Scientist: A methionine sits in the middle of a helical patch on our target, a bacterial GGDEF domain-containing protein, and a 72-residue minibinder is modelled against it.

The target sequence is MEMNINRQILSAPLLPKALETGDEGSAVLMILNNHLNPVKPGSDFKLPTFNLSQAILNALHSARRTNRLIQGLEETEKKLDAERAGIVQADNKAGAARNERISRLAVIANDGSDRFYRQVKKMVKNNYPRVLALCIDVSSYELGERLYGPEKRALFLLLNHKDAVINLLKSLII

The starting binder is MTRAQEFVEFTVMELRKGKNLSLLLKYGFQLYTPEEKDEIIEEMKKAVAREPSPANRSELKRSIQTVKKMRQ

The two are predicted to dock like this:
């Protein structure tokens, strides 16, 4: 019950443990809830949406430099599917499901097709609650250029390590 | 439920967990419109009246003063 309000605000993902118990967790949840926007006008799929701040960009660069940033929705779905199968197997062996927390963060640009956003919605739903998705309100061309250099495009990125996820979520404060 | 009621309910729940409210107030309160900020202050006053813990009431009263200063 003490998590009911967090679930209402975000429709229920749990923050990584270290972030939840730290001083920043409450602010992060309120910031995420107050930035929920439809991915396109009229869409029922809403994501926390932010401008590309230098703090967010620094967190993405840190994830890239430490090999914690994956490009591409197809590659991500493949990895998440394998992870999910492994979790089900471990839970069956233990005889109980474990409480799950956010451990993966998808970061997406604002210029995807309708089909792209439907695929992201399905990915998030299939891996609930482990995967949180955020939108950065820039084009994939701007995001790619800022992160990877000239003529690069980045429509979909995955932070695939809890430390990178926590670092990016903290970067939303300020 | 209004956005102001939602903010205050969340704040009280975090307070009852023993969480430090300083960052929530500093970065969360500023997300709201002037009208919503006034509503938050009024909802916080109602929450003080309902709060059974003397320590939590005192902390909520200090939180109200903090957000009033931010409102100015």
């Amino acid at each position: 019950m003490e998590m009911n309000i967090n679930r209402q605000i975000l429709s229920a993902p749990l923050l990584p443990k270290a972030l939840e118990t730290g001083d920043e967790g409450s602010a992060v949840l309120m910031i995420l809830n107050n930035h929920l926007n439809p991915v396109k006008p009229g869409s029922d799929f809403k994501l926390p949406t932010f401008n590309l701040s230098q703090a967010i960009l620094n967190a993405l660069h840190s994830a890239r430099r430490t090999n914690r940033l994956i490009q591409g929705l197809e590659e991500t779905e493949k990895k998440l599917d394998a992870e999910r199968a492994g979790i089900v197997q471990a839970d069956n062996k233990a005889g109980a499901a474990r409480n799950e927390r956010i451990s993966r963060l998808a970061v997406i640009a604002n210029d995807g097709s309708d089909r792209f956003y439907r695929q992201v919605k399905k990915m998030v739903k299939n891996n609930y609650p482990r995967v949180l998705a955020l939108c950065i309100d820039v084009s994939s061309y701007e995001l790619g250029e800022r992160l990877y250099g000239p003529e690069k495009r980045a429509l979909f990125l995955l932070l695939n390590h809890k430390d990178a996820v926590i670092n990016l979520l903290k970067s939303l404060i300020i | 439920m209004t956005r102001a009621q939602e903010f205050v309910e969340f704040t009280v729940m975090e307070l009852r967990k023993g969480k430090n409210l300083s960052l929530l107030l500093k970065y969360g309160f500023q997300l709201y419109t002037p009208e919503e900020k006034d509503e938050i202050i009024e909802e916080m006053k109602k929450a003080v009246a309902r709060e059974p813990s003397p320590a939590n009431r005192s902390e909520l009263k200090r939180s109200i003063q903090t957000v009033k200063k931010m409102r100015q």

How do they meet?

Colleague: Every structure and outcome here is computed, and none is backed by experiment. That methionine, the target's M30, contacts F7 and F10 from the binder's first helix and L24 and L31 from its second. Around it, the binder forms hydrogen bonds with the target's E20, S26, N33 and N34.

Scientist: Following E14F, how does the binder compare with the starting design?

Colleague: It is predicted to bind far worse. E14, in the first helix, lies against the target's S26 and hydrogen-bonds to it. With phenylalanine there, the binder has no reliable placement. A bulky ring that cannot make that bond probably suits the small, polar serine poorly.

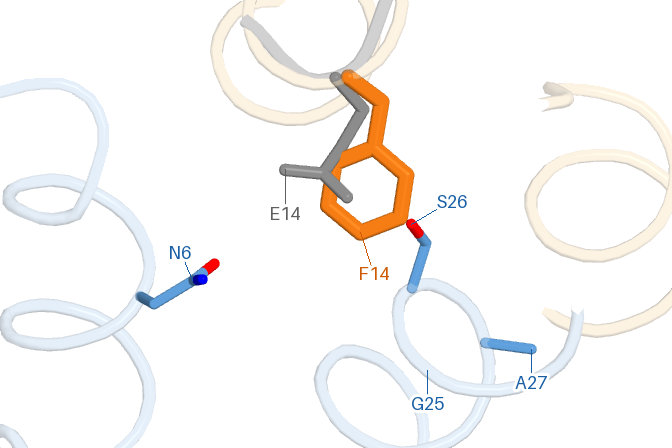
E14F is overlaid on the earlier pose near the target's S26 and A27, with the old side chain gray, the new one orange and target residues blue. Throughout, dashed lines are the polar contacts of just the one model drawn; some don't hold up in repeat predictions, and the text doesn't count them.

Scientist: Does F10V+K17M bind more tightly than the starting design?

Colleague: No, predicted binding is much weaker, and the pose becomes uncertain. F10 rests against the target's S26, L29 and M30, while K17, in the same helix, has no steady contact. Valine may be too short to cover that surface, though the two mutations can't be separated.

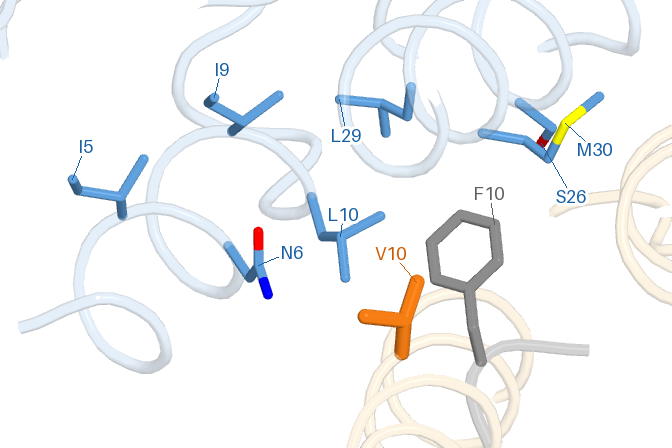
F10V is shown with the target's L10, S26, L29 and M30.

Scientist: How does binding shift, if at all, with K19A?

Colleague: The prediction shifts sharply downward. K19, in the loop after the first helix, hydrogen-bonds to the backbone of the target's E20. Alanine has neither the reach nor the amino group for this, which may explain why no convincing pose emerges.

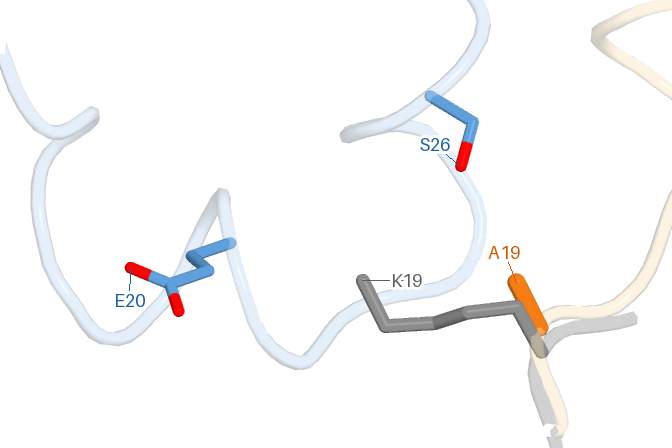
K19A is shown with the target's E20 and S26.

Scientist: Is K61E worth pursuing for binding?

Colleague: Yes, it is predicted to bind better than the start, and it becomes the best design so far. Position 61 is in the fourth helix, and neither residue there steadily touches the target, so its contacts don't explain the gain. Reversing the charge might affect the binder's own fold or its long-range electrostatics.

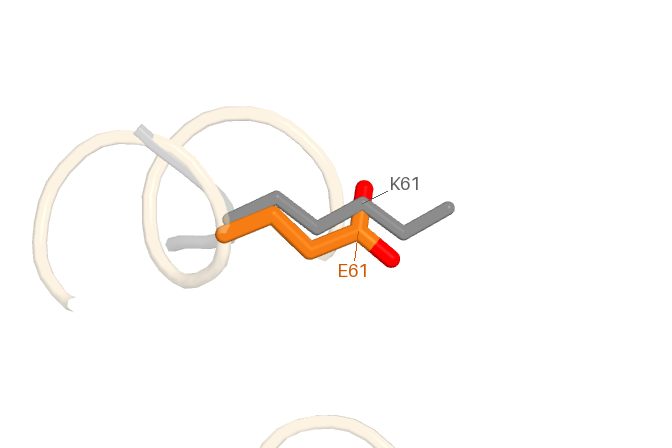
K61E is shown with no target residue close enough to draw.

Scientist: Tell me whether adding E6Q leaves binding better or worse.

Colleague: Far worse, by prediction. In the best design so far, E6 in the first helix hydrogen-bonds to the target's N33 and leans on its L10. Glutamine keeps neither contact, and the binder's F10 also loses touch with L10. Since the two side chains are similar in size, the charged carboxylate seems to matter.

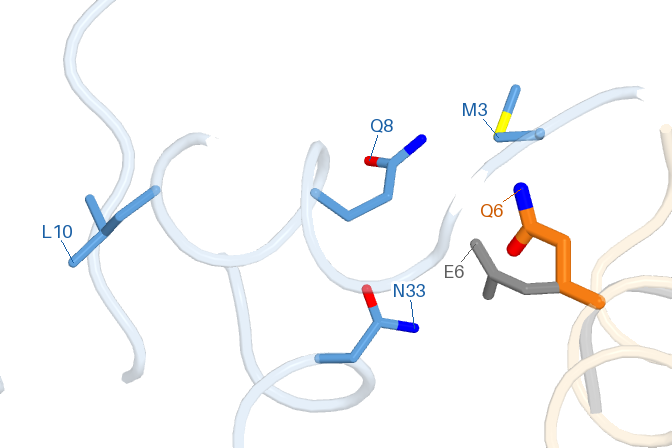
E6Q is shown with the target's L10 and N33.

Scientist: Following Y32F, how does the binder compare with the best design so far?

Colleague: It is expected to bind much worse. Y32, in the loop after the second helix, hydrogen-bonds to the target's N34, whereas phenylalanine makes no lasting contact. Only the hydroxyl is removed, so it probably secures this edge of the interface.

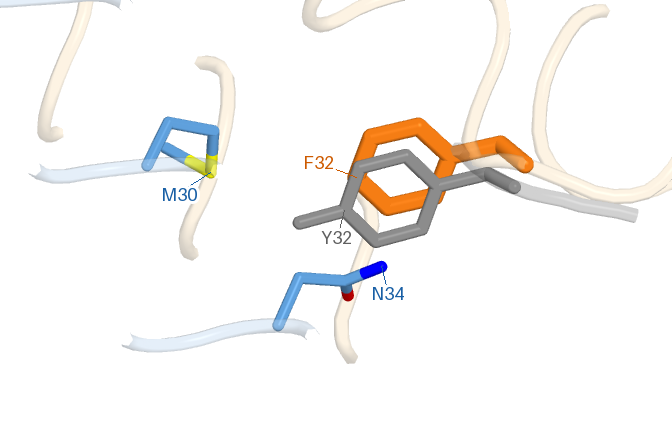
Y32F is shown with the target's M30 and N34.

Scientist: Does E14Y+L23M bind more tightly?

Colleague: No, modelled binding is far weaker, with no trustworthy pose. The design replaces both the glutamate bonded to the target's S26 and the second-helix leucine lying against its D23 and E24. A ring at position 14 fared badly on its own earlier, so tyrosine is a suspect, but the methionine's share is unknown.

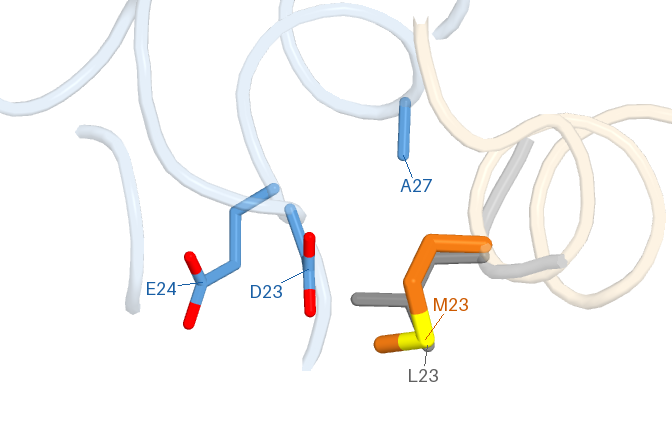
L23M is overlaid on the earlier pose beside the target's D23, E24 and A27.

Scientist: Which way does binding move with Y27V+Y32R?

Colleague: Steeply downward in the prediction, and the binder's position is no longer clear. Y27, in the second helix, contacts the target's I173, and Y32 bonds to N34. Valine may fall short of the isoleucine, and arginine may not reproduce the tyrosine's bonding geometry. Either or both could be responsible.

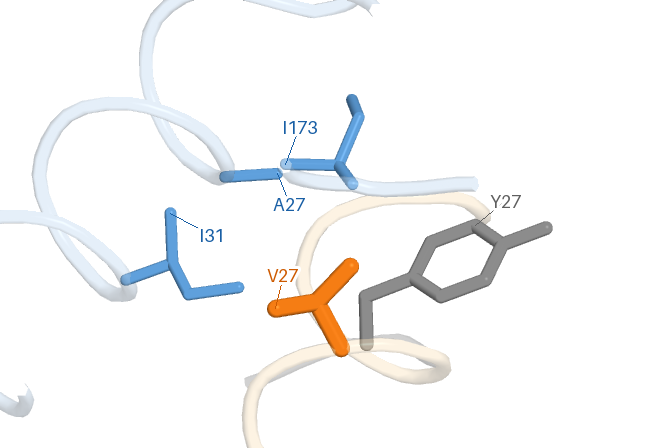
Y27V is shown with the target's A27, I31 and I173.

Scientist: Is G28A worth pursuing?

Colleague: Yes, predicted binding improves, so it joins K61E in the best design so far. Glycine, in the second helix, only grazes the target's M30, while alanine sits against it. The binder's L31 also trades its contact with M30 for one with H35. The added methyl plausibly fills a small gap, and alanine generally stabilizes a helix better than glycine.

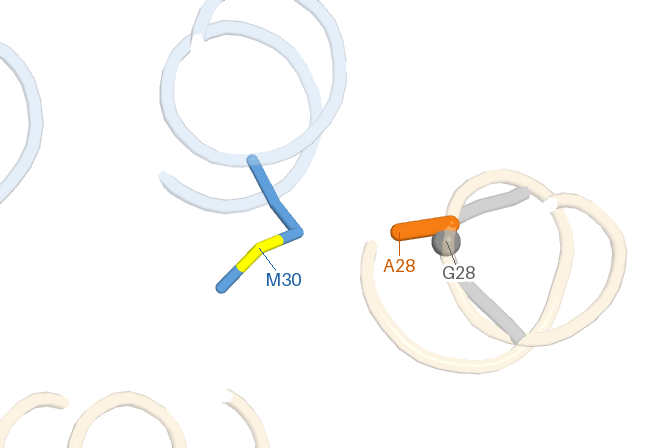
G28A is shown with the target's M30.

Scientist: Does E6N leave binding better or worse?

Colleague: Much worse, according to the prediction. Glutamate's bond to the target's N33 and its contact with L10 give way to asparagine merely brushing R7, L10 and N33. Asparagine is shorter and, like glutamine, neutral, which again suggests that an amide cannot stand in for this carboxylate.

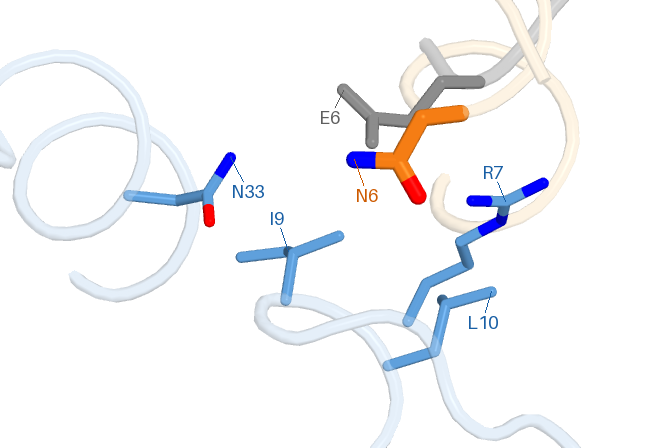
E6N is shown with the target's R7, L10 and N33.

Scientist: Following L24I, how does the binder compare?

Colleague: It is predicted to bind far worse. L24, in the second helix, nestles against the target's S26, A27 and M30, and with isoleucine no dependable pose is found. Isoleucine is just as hydrophobic but branches nearer the backbone, so shape is the likely problem.

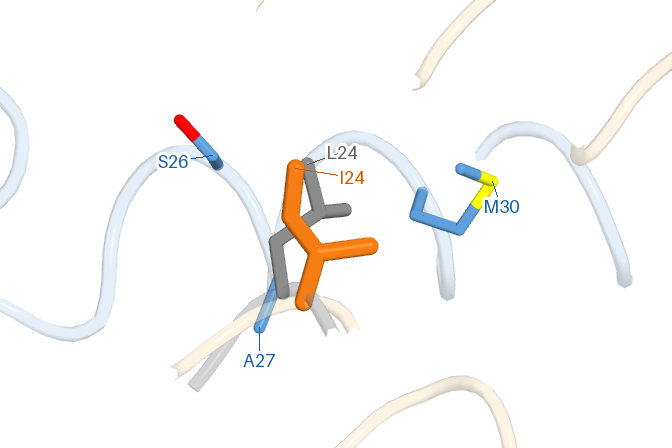
L24I is shown with the target's S26, A27 and M30.

Scientist: Does T11A+L31E bind more tightly than the best design so far?

Colleague: Yes, computed binding is tighter, and both mutations are carried forward. L31, in the second helix, lies against the target's I31, N34 and H35, whereas glutamate hydrogen-bonds to N34 and H35. The binder's R3 loses its bond to N34, and Y32 sits less closely against that residue. Position 11, in the first helix, has no steady contact before or after. Giving polar residues a polar partner could explain the gain, but neither mutation is tested alone.

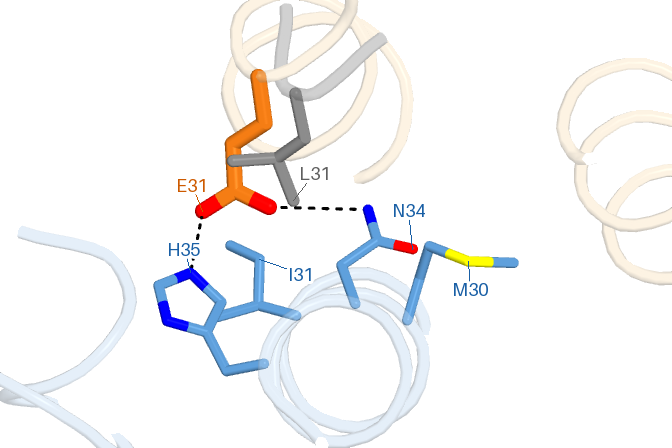
L31E is shown with the target's M30, I31, N34 and H35.

Scientist: How does binding shift with E6H+F7L?

Colleague: Predicted binding drops a long way, and the pose is uncertain. These first-helix neighbours normally meet the target's L10 and N33, through E6, and its M30, through F7. Histidine lacks the carboxylate, and leucine may cover the methionine less well than a ring, though their effects can't be told apart.

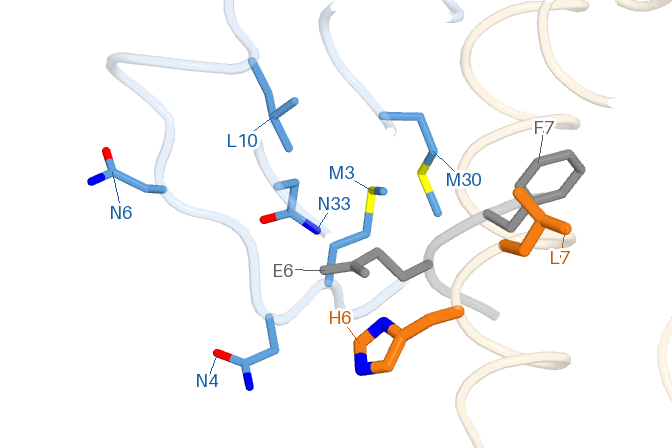
E6H+F7L is shown with the target's L10, M30 and N33.

Scientist: Is A28L worth pursuing?

Colleague: No, it is expected to bind far worse. Alanine touches the target's M30, but leucine holds no steady contact. The binder's E31 gains contact with I31 yet loses its bond to N34, while E6 comes away from L10 and L24 from S26. The gap apparently accepts a methyl, and a side chain as large as leucine disturbs the surrounding fit.

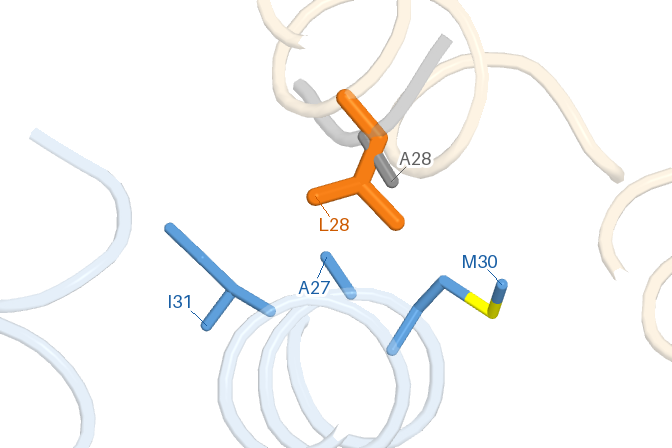
A28L is shown with the target's A27, M30 and I31.

Scientist: Tell me whether Y27R leaves binding better or worse.

Colleague: Far worse, as modelled. Tyrosine rests on the target's I173 and I174, whereas arginine lies along M30, I31 and I173, and the pose shifts. The binder's E31 picks up I31, but E6 loses N33, and both E6 and F10 lose L10. A flexible, charged side chain probably suits this hydrophobic patch less well than a ring, and the cost appears to spread to the first helix.

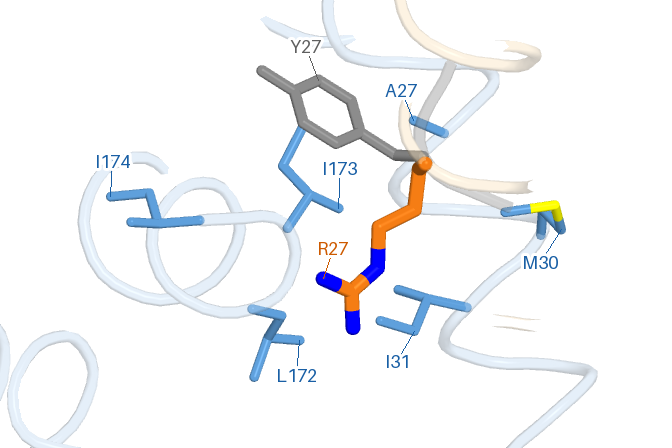
Y27R is shown with the target's M30, I31, I173 and I174.

Scientist: Which design is best overall?

Colleague: The one with T11A+G28A+L31E+K61E. It is predicted to bind far better than the start, with a confidently modelled interface.

Its sequence is MTRAQEFVEFAVMELRKGKNLSLLLKYAFQEYTPEEKDEIIEEMKKAVAREPSPANRSELERSIQTVKKMRQ

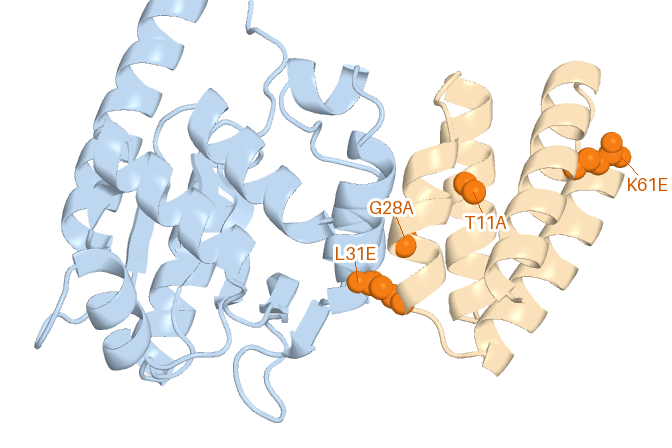
The final complex shows the target in pale blue and the binder in pale orange, with side chains that differ from the start as orange spheres.

Scientist: So what does this target want from a binder?

Colleague: The predictions favor a closely fitted hydrophobic centre around the target's M30, made of the binder's F7, F10, L24 and a small alanine at 28. Beside it, L23 lies against D23 and E24, and the ring of Y27 covers I173 and I174. The evidence for F7, F10 and L23 is less direct, since they change only in paired mutations.

At the rim, they favor specific hydrogen bonds: E6 to the target's N33, E14 to S26, the Y32 hydroxyl to N34 and, probably, E31 to N34 and H35. Lysine at 19 is preferred over alanine, although its bond to E20 isn't a steady feature of the final model. Away from the interface, glutamate is preferred over lysine at 61.

They argue against rings at 14, leucine at 28 and arginine at 27. Even conservative mutations deserve caution here, because E6Q, L24I and Y32F each carry a large predicted cost.